# Fitting a helical minibinder to a Kitasatospora HAD family hydrolase

This site on the HAD family hydrolase from Kitasatospora poses a problem of mixed chemistry. Leucines and phenylalanines offer nonpolar surface, but they lie among arginines, a glutamate and an aspartate. A binder has to cover the greasy part without stripping water from charges it cannot partner.

Target sequence: MTPAPAGAAFFDVDETLIAIQSMPRFLRHHFAASGRPSSAFADAVAELRALAARGVPRAEVSQAYYRHFAGSDVKEVAEQGRDWFASELVGDRLFLPGTLRAFREHADSGRPTVLVSGSLPPCLHPLAELLGATAVICAEPEEAEGRYTGGLVRAMIGPDKADAVLRFTRERGIRRADCHAYGDHGSDLPMLRAVGHPVVVGDDPTLRDAPDAAGWPRLPGVAAG

Starting binder, 81 residues: MSREERLRRVIRILRRAIILLVEFGVGAGELYFVLISYMTDPNKKPELTDAEKAVVRRGLDKVAERHGESERVRELRRALE

All structures and effects on binding described here are computed, and none has been measured. Each variant is made from the running best, initially the starting binder, and compared with it. Swaps always refer to the binder.

## 1. p.Ile18Asn and p.Glu23Met

With p.Ile18Asn and p.Glu23Met, both in helix 1, the variant is predicted to bind far more weakly. The binder's Glu23 forms salt bridges with target Arg101 and Arg104, which methionine cannot do. The binder adopts a different pose, with Met23 only grazing target Arg82 and Ala86. Asn18 still meets target Leu130, though an amide is a poorer partner for leucine than isoleucine is. Either swap could be responsible.

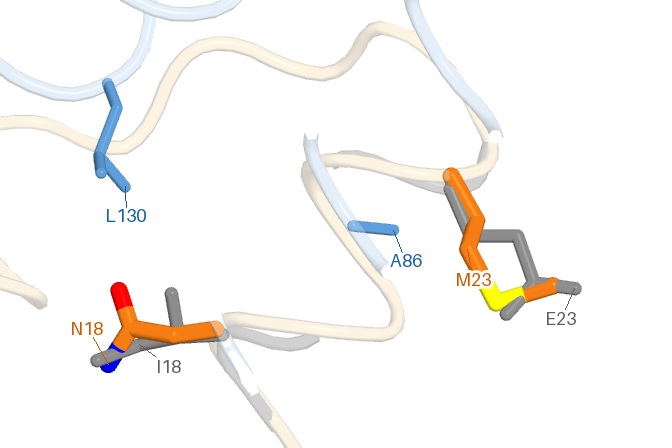
The p.Glu23Met and p.Ile18Asn swaps with the old binder laid onto the new pose, showing old side chains in gray, new ones in orange, and target Ala86 and Leu130 in blue. Throughout, dashed lines are the polar contacts of just the one model drawn; a bond that most other predictions lack is treated as absent in the text.

## 2. p.Arg15Leu and p.Glu23Asn

Combining p.Arg15Leu with p.Glu23Asn is expected to reduce affinity greatly. In helix 1, the binder's Arg15 hydrogen-bonds to the backbone of target Glu129 and lies against Leu130 and Gly132. A leucine side chain cannot donate that bond, and Asn23 has no charge to offer the target's arginines. The variant cannot be placed reliably, so these losses are inferred from the starting complex.

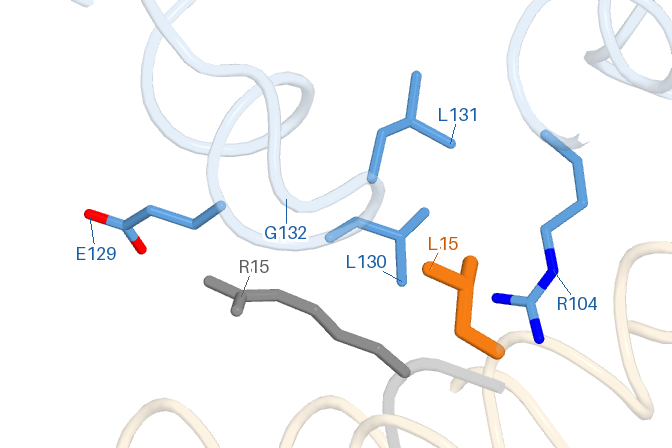
The p.Arg15Leu swap, with target Arg104 and Glu129 through Gly132.

## 3. p.Glu23Gln and p.Ala28Tyr

The pair p.Glu23Gln and p.Ala28Tyr is predicted to diminish binding sharply. Glutamine keeps roughly the shape of glutamate but gives up the charge behind its salt bridges. The binder's Ala28, in the loop after helix 1, makes a backbone hydrogen bond with target Leu89, which a bulky tyrosine might disturb. No dependable pose emerges to support either explanation.

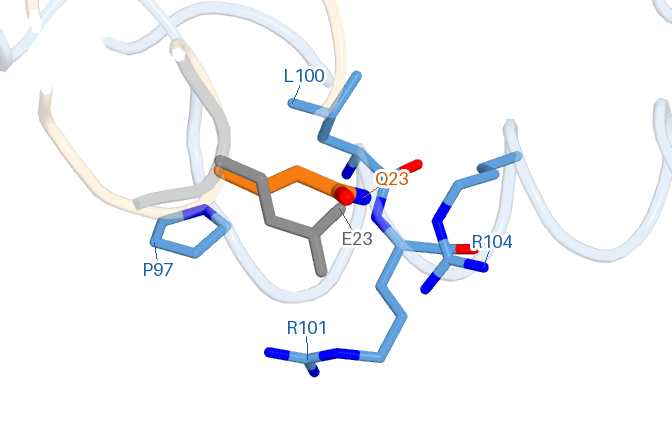
The p.Glu23Gln swap laid onto the earlier pose, near target Pro97, Leu100, Arg101 and Arg104.

## 4. p.Glu23Val and p.Tyr32His

Much weaker binding is predicted for p.Glu23Val with p.Tyr32His. From helix 2, the binder's Tyr32 rests on a nonpolar patch formed by target Phe85, Ala86, Leu89 and Leu130. Histidine is smaller and more polar, so it probably covers this patch less well, while Val23 cannot form salt bridges. Where the variant sits is uncertain.

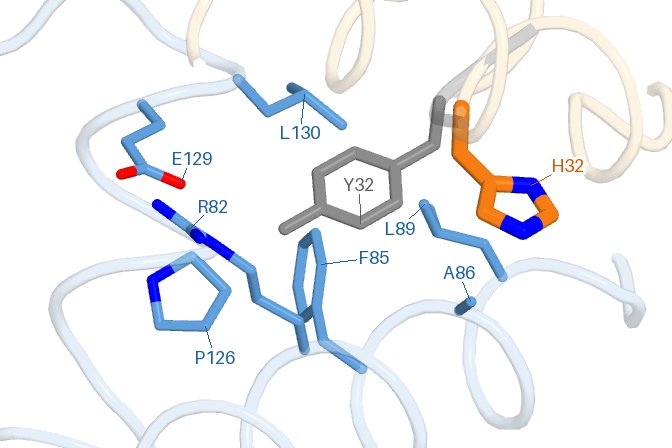
The p.Tyr32His swap laid onto the earlier pose, among target residues including Phe85, Ala86, Leu89 and Leu130.

## 5. p.Tyr32Asn

On its own, p.Tyr32Asn is expected to reduce affinity severely. Changing this one side chain leaves the binder without a convincing pose. The likely reason is that a short, polar amide cannot replace a broad ring across target Phe85, Ala86, Leu89 and Leu130, which suggests that the binder's Tyr32 is an anchor.

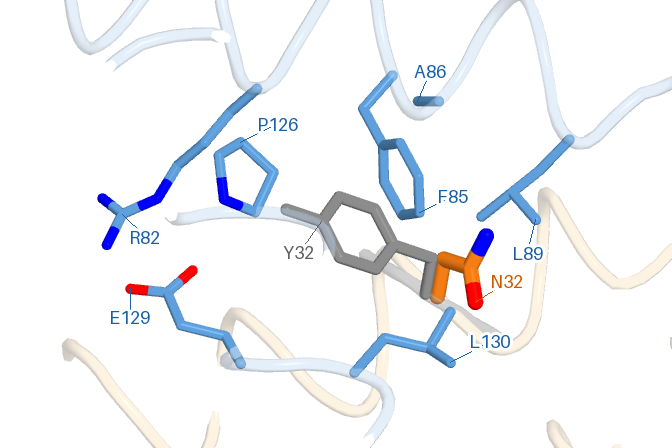
The p.Tyr32Asn swap laid onto the earlier pose, with target Phe85, Ala86, Leu89, Leu130 and their neighbors.

## 6. p.Val22Ala and p.Gly25Ile

Together, p.Val22Ala and p.Gly25Ile are predicted to boost binding. In helix 1, the smaller Ala22 keeps valine's contact with target Phe95. In the binder's loop, Gly25 only brushes target Asp92, whereas Ile25 lies against Asp92, Arg93 and Pro97. The binder's Glu23 also gains packing against target Leu100 and Arg104.

Isoleucine plausibly buries surface that glycine leaves open, and alanine may let the helix settle closer, but their contributions cannot be separated. Both swaps carry forward in the new running best.

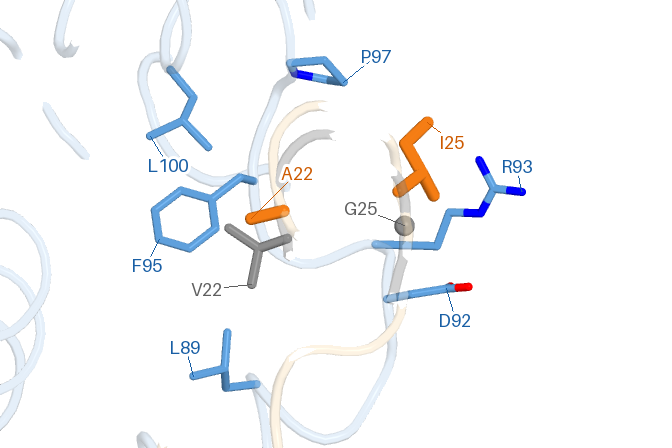
The p.Val22Ala and p.Gly25Ile swaps, with target residues including Asp92, Arg93, Phe95 and Pro97.

## 7. p.Glu75Arg

The p.Glu75Arg variant is predicted to bind much more weakly. The binder's Glu75, in helix 4, has no persistent contact with the target, and the variant has no reliable pose, so contacts do not explain the result. Reversing the charge might upset the binder's own fold or its approach to the target's arginines, but that is conjecture.

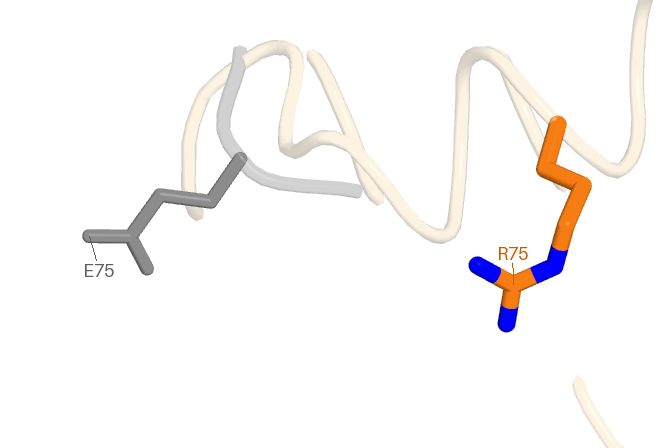
The p.Glu75Arg swap laid onto the earlier pose, with no target residue close enough to be drawn.

## 8. p.Arg15Tyr

The single swap p.Arg15Tyr is predicted to diminish binding greatly. In the running best, Arg15 hydrogen-bonds to the backbone of target Glu129 and Leu130 and leans on Leu130. A guanidinium on a flexible arm suits carbonyls at the end of a helix. A rigid phenol probably cannot reproduce that arrangement, and the variant finds no well-defined position.

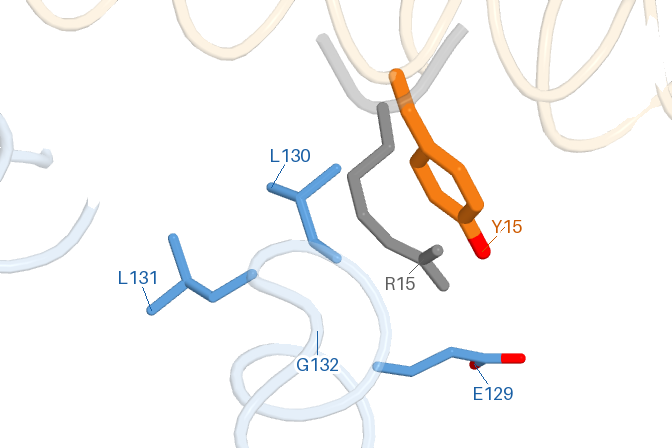
The p.Arg15Tyr swap beside target Glu129, Leu130, Leu131 and Gly132.

## 9. p.Ala22Leu and p.Gly29Ala

Introducing p.Ala22Leu and p.Gly29Ala is expected to reduce affinity by a wide margin. The binder's Ala22 sits against target Phe95, while its Gly29, in helix 2, skims target Leu89 and Val90. Both swaps add bulk where the proteins already meet. Position 22 accommodates valine or alanine, but leucine may reach too far, or position 29 may lack room for a methyl. Without a trustworthy pose, crowding remains an inference.

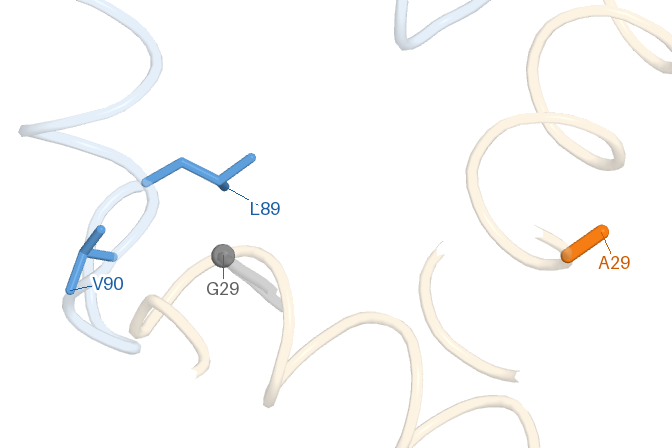
The p.Gly29Ala swap laid onto the earlier pose, next to target Leu89 and Val90.

## 10. p.Ile19Met and p.Tyr32Phe

A binder carrying p.Ile19Met and p.Tyr32Phe is predicted to bind far more weakly. The contacts hardly account for it. In helix 1, Met19 touches target Leu100, Arg104 and Leu131 just as isoleucine does, and Phe32 keeps tyrosine's partners while adding target Pro126. Methionine's flexibility or the missing hydroxyl could matter, since touching the same residues need not mean fitting them equally well.

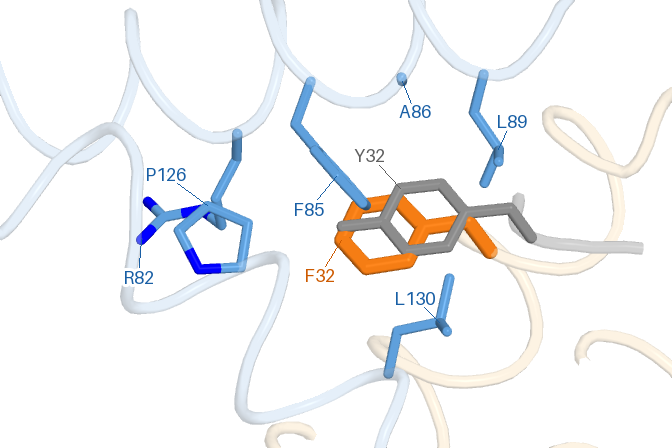
The p.Tyr32Phe swap among target Arg82, Phe85, Ala86, Leu89, Pro126 and Leu130.

## 11. p.Ala28Ile and p.Phe33Arg

The swaps p.Ala28Ile and p.Phe33Arg are expected to enhance affinity. In the running best, loop residue Ala28 no longer holds a steady contact, whereas Ile28 settles against target Leu89, a natural aliphatic pairing. In helix 2, Phe33 rests on target Ala86, which Arg33 scarcely reaches.

The new loop packing may outweigh that loss, or arginine may be better suited to a partly exposed position. Neither swap is tested alone, and both join the running best.

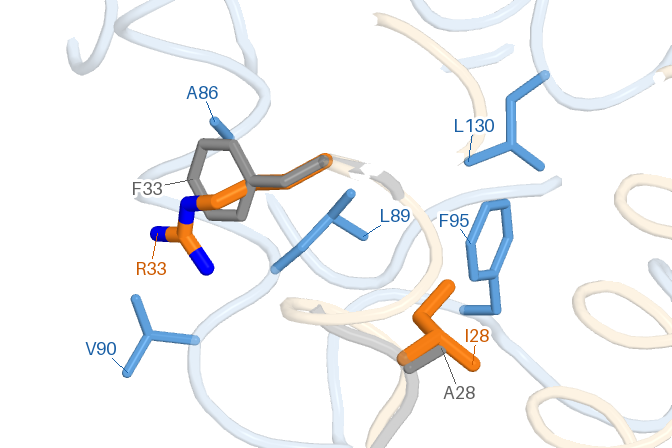
The p.Ala28Ile and p.Phe33Arg swaps, with target Ala86, Leu89, Val90, Phe95 and Leu130.

## 12. p.Arg15Tyr and p.Ile28Trp

Pairing p.Arg15Tyr with p.Ile28Trp is predicted to diminish binding steeply. The binder loses the arginine that bonds to the backbone of target Glu129 and Leu130, and its placement becomes unreliable. Tryptophan may also be too large for isoleucine's spot on target Leu89. However, p.Arg15Tyr is already damaging alone in variant 8, so little can be concluded about Trp28.

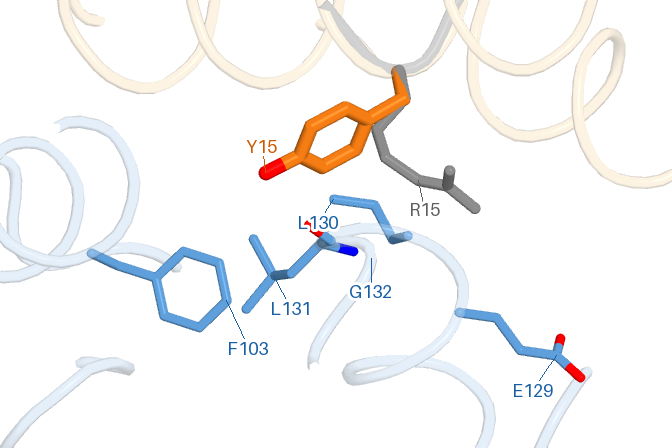
The p.Arg15Tyr swap laid onto the earlier pose, with target Phe103 and Glu129 through Gly132.

## 13. p.Ile25Met and p.Ile28Ala

With p.Ile25Met and p.Ile28Ala, predicted affinity is essentially unchanged. Met25 keeps contact with target Arg93 and Pro97 but lets go of Asp92. Ala28 trades packing on target Leu89 for a backbone hydrogen bond to it, and the binder's Gly29 gains one too. Meanwhile, binder Arg15 loses its packing against target Leu131 and Gly132, and binder Ile19 loses target Leu100.

The backbone bonds seem to offset the lost packing. The running best keeps Ile25 and Ile28.

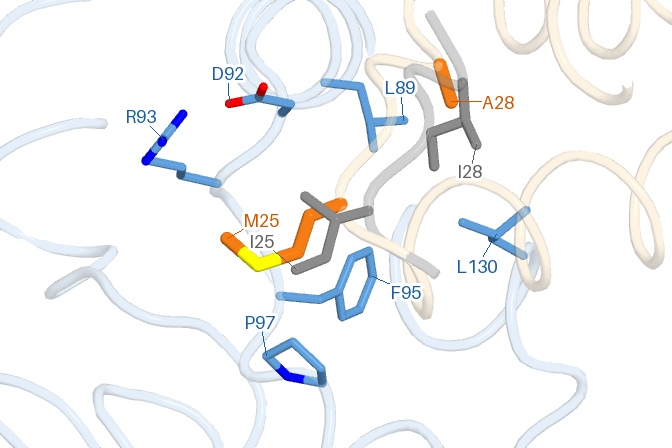
The p.Ile25Met and p.Ile28Ala swaps, with target residues including Leu89, Asp92, Arg93 and Pro97.

## 14. p.Ile19Gln and p.Glu23Gln

A large reduction in affinity is expected from p.Ile19Gln with p.Glu23Gln. The binder's Ile19 nestles against target Leu100, Arg104 and Leu131. One turn along, its Glu23 lies against target Leu100, Arg101 and Arg104 and forms a salt bridge with Arg104. No clear pose results, but the glutamines presumably bring polarity to the leucines while removing an ion pair.

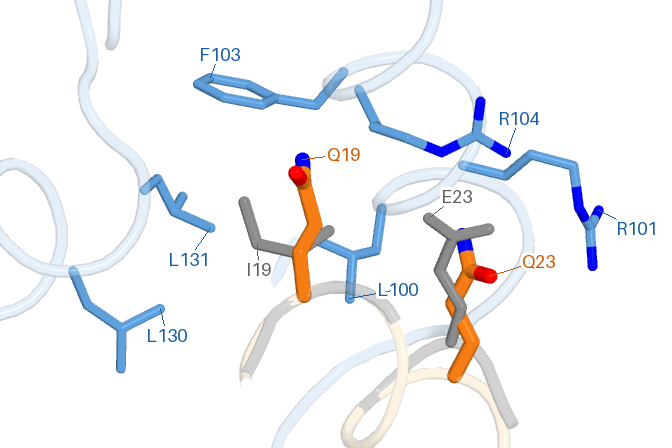
The p.Ile19Gln and p.Glu23Gln swaps laid onto the earlier pose, near target residues including Leu100, Arg101, Arg104 and Leu131.

## 15. p.Ile19Asp and p.Glu23Ser

The variant with p.Ile19Asp and p.Glu23Ser is predicted to bind much more weakly. In effect, the binder's carboxylate moves back a turn, where it would probably be costly to bury against target Leu100 and Leu131. Short, neutral Ser23 cannot maintain the salt bridge to target Arg104. The bound arrangement is again uncertain.

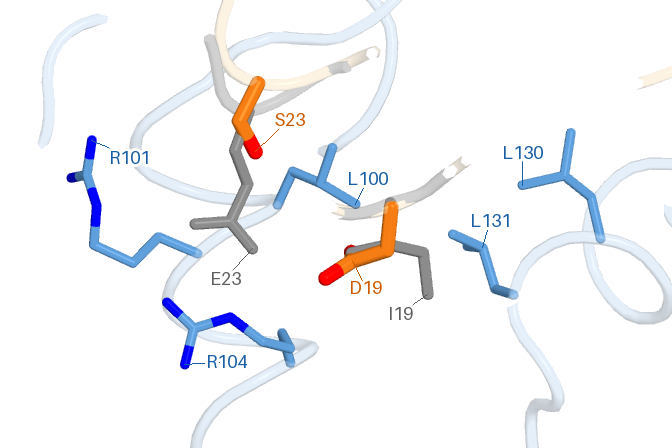
The p.Glu23Ser and p.Ile19Asp swaps laid onto the earlier pose, with target Leu100, Arg101, Arg104, Leu130 and Leu131.

## 16. p.Ile19Arg and p.Glu23Leu

Making p.Ile19Arg alongside p.Glu23Leu is predicted to diminish binding severely. Arg19 would replace a nonpolar contact with a positive charge beside target Arg104, just as Leu23 removes that arginine's acidic partner. Repulsion is a reasonable reading, although there is no secure pose in which to see it.

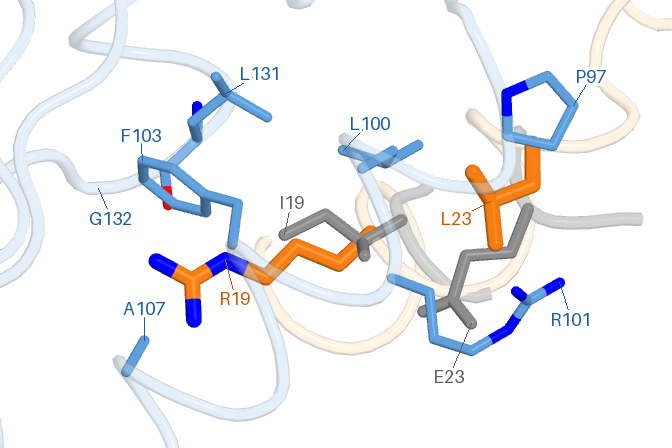
The p.Glu23Leu and p.Ile19Arg swaps laid onto the earlier pose, among target residues including Leu100, Arg101 and Leu131.

## 17. p.Leu35Phe

With p.Leu35Phe alone, the variant is predicted to bind more tightly. In helix 2, the binder's Leu35 only just reaches target Leu130, whereas Phe35 lies against both Glu129 and Leu130. The larger ring probably fills space over the leucine and the aliphatic stem of the glutamate. Here the gain belongs to a single swap, which enters the running best.

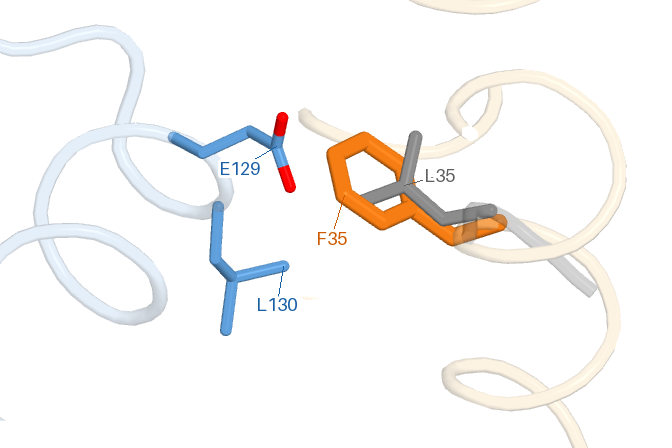
The p.Leu35Phe swap beside target Glu129 and Leu130.

## 18. p.Arg16Val and p.Glu23Lys

The combination of p.Arg16Val and p.Glu23Lys is expected to reduce affinity greatly. The binder's Arg16, in helix 1, makes no lasting target contact, while its Glu23 forms salt bridges with target Arg101 and Arg104. Lysine would turn that attraction into repulsion, making it the likelier cause, though valine could also destabilize the helix. The variant has no dependable pose, and neither swap is kept.

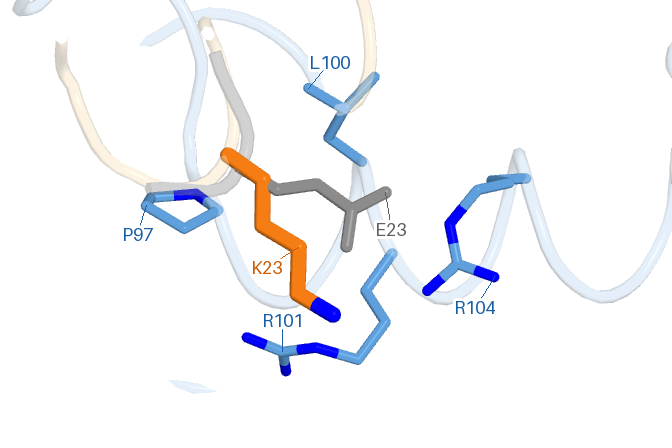
The p.Glu23Lys swap laid onto the earlier pose, near target Pro97, Leu100, Arg101 and Arg104.

## What the target wants from a binder

The best design overall is variant 17, which carries p.Val22Ala, p.Gly25Ile, p.Ala28Ile, p.Phe33Arg and p.Leu35Phe. It is predicted to bind far more tightly than the start, and its interface is modelled with confidence.

Final sequence: MSREERLRRVIRILRRAIILLAEFIVGIGELYRVFISYMTDPNKKPELTDAEKAVVRRGLDKVAERHGESERVRELRRALE

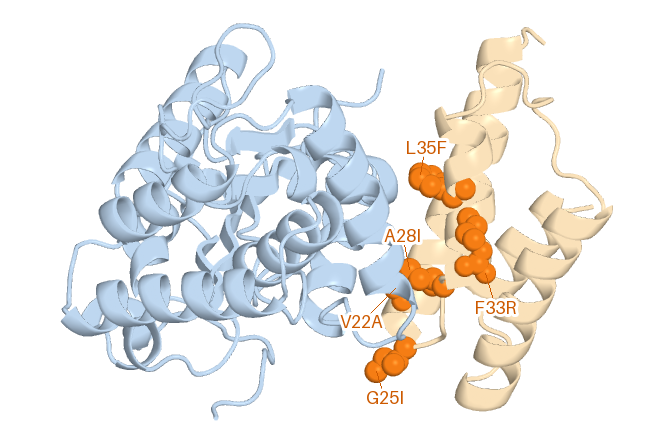
The whole final complex, with the target in pale blue, the binder in pale orange, and side chains that differ from the start as orange spheres.

The predictions favor nonpolar packing flanked by specific polar contacts. On binder helix 1, that means arginine at 15 for the backbone of target Glu129 and Leu130, isoleucines at 18 and 19 for target Leu130, Leu100 and Leu131, and glutamate at 23 for target Arg101 and Arg104. Every variant that replaces binder Ile18, Ile19 or Glu23 fares much worse, although none of these is changed alone.

On helix 2, the predictions favor aromatic rings: tyrosine at 32 over target Phe85, Ala86, Leu89 and Leu130, and phenylalanine at 35 against target Glu129 and Leu130. The binder's loop allows more latitude. Isoleucines at 25 and 28 cover target Asp92, Arg93, Pro97 and Leu89, but methionine at 25 with alanine at 28 does about as well.

The predictions argue against a neutral or positive residue at binder position 23, polar residues at 18 or 19, tyrosine at 15 and a small polar residue at 32. They also disfavor adding bulk at 22 and 29 together, pairing Met19 with Phe32, and placing arginine at 75, even though that position lies outside the interface.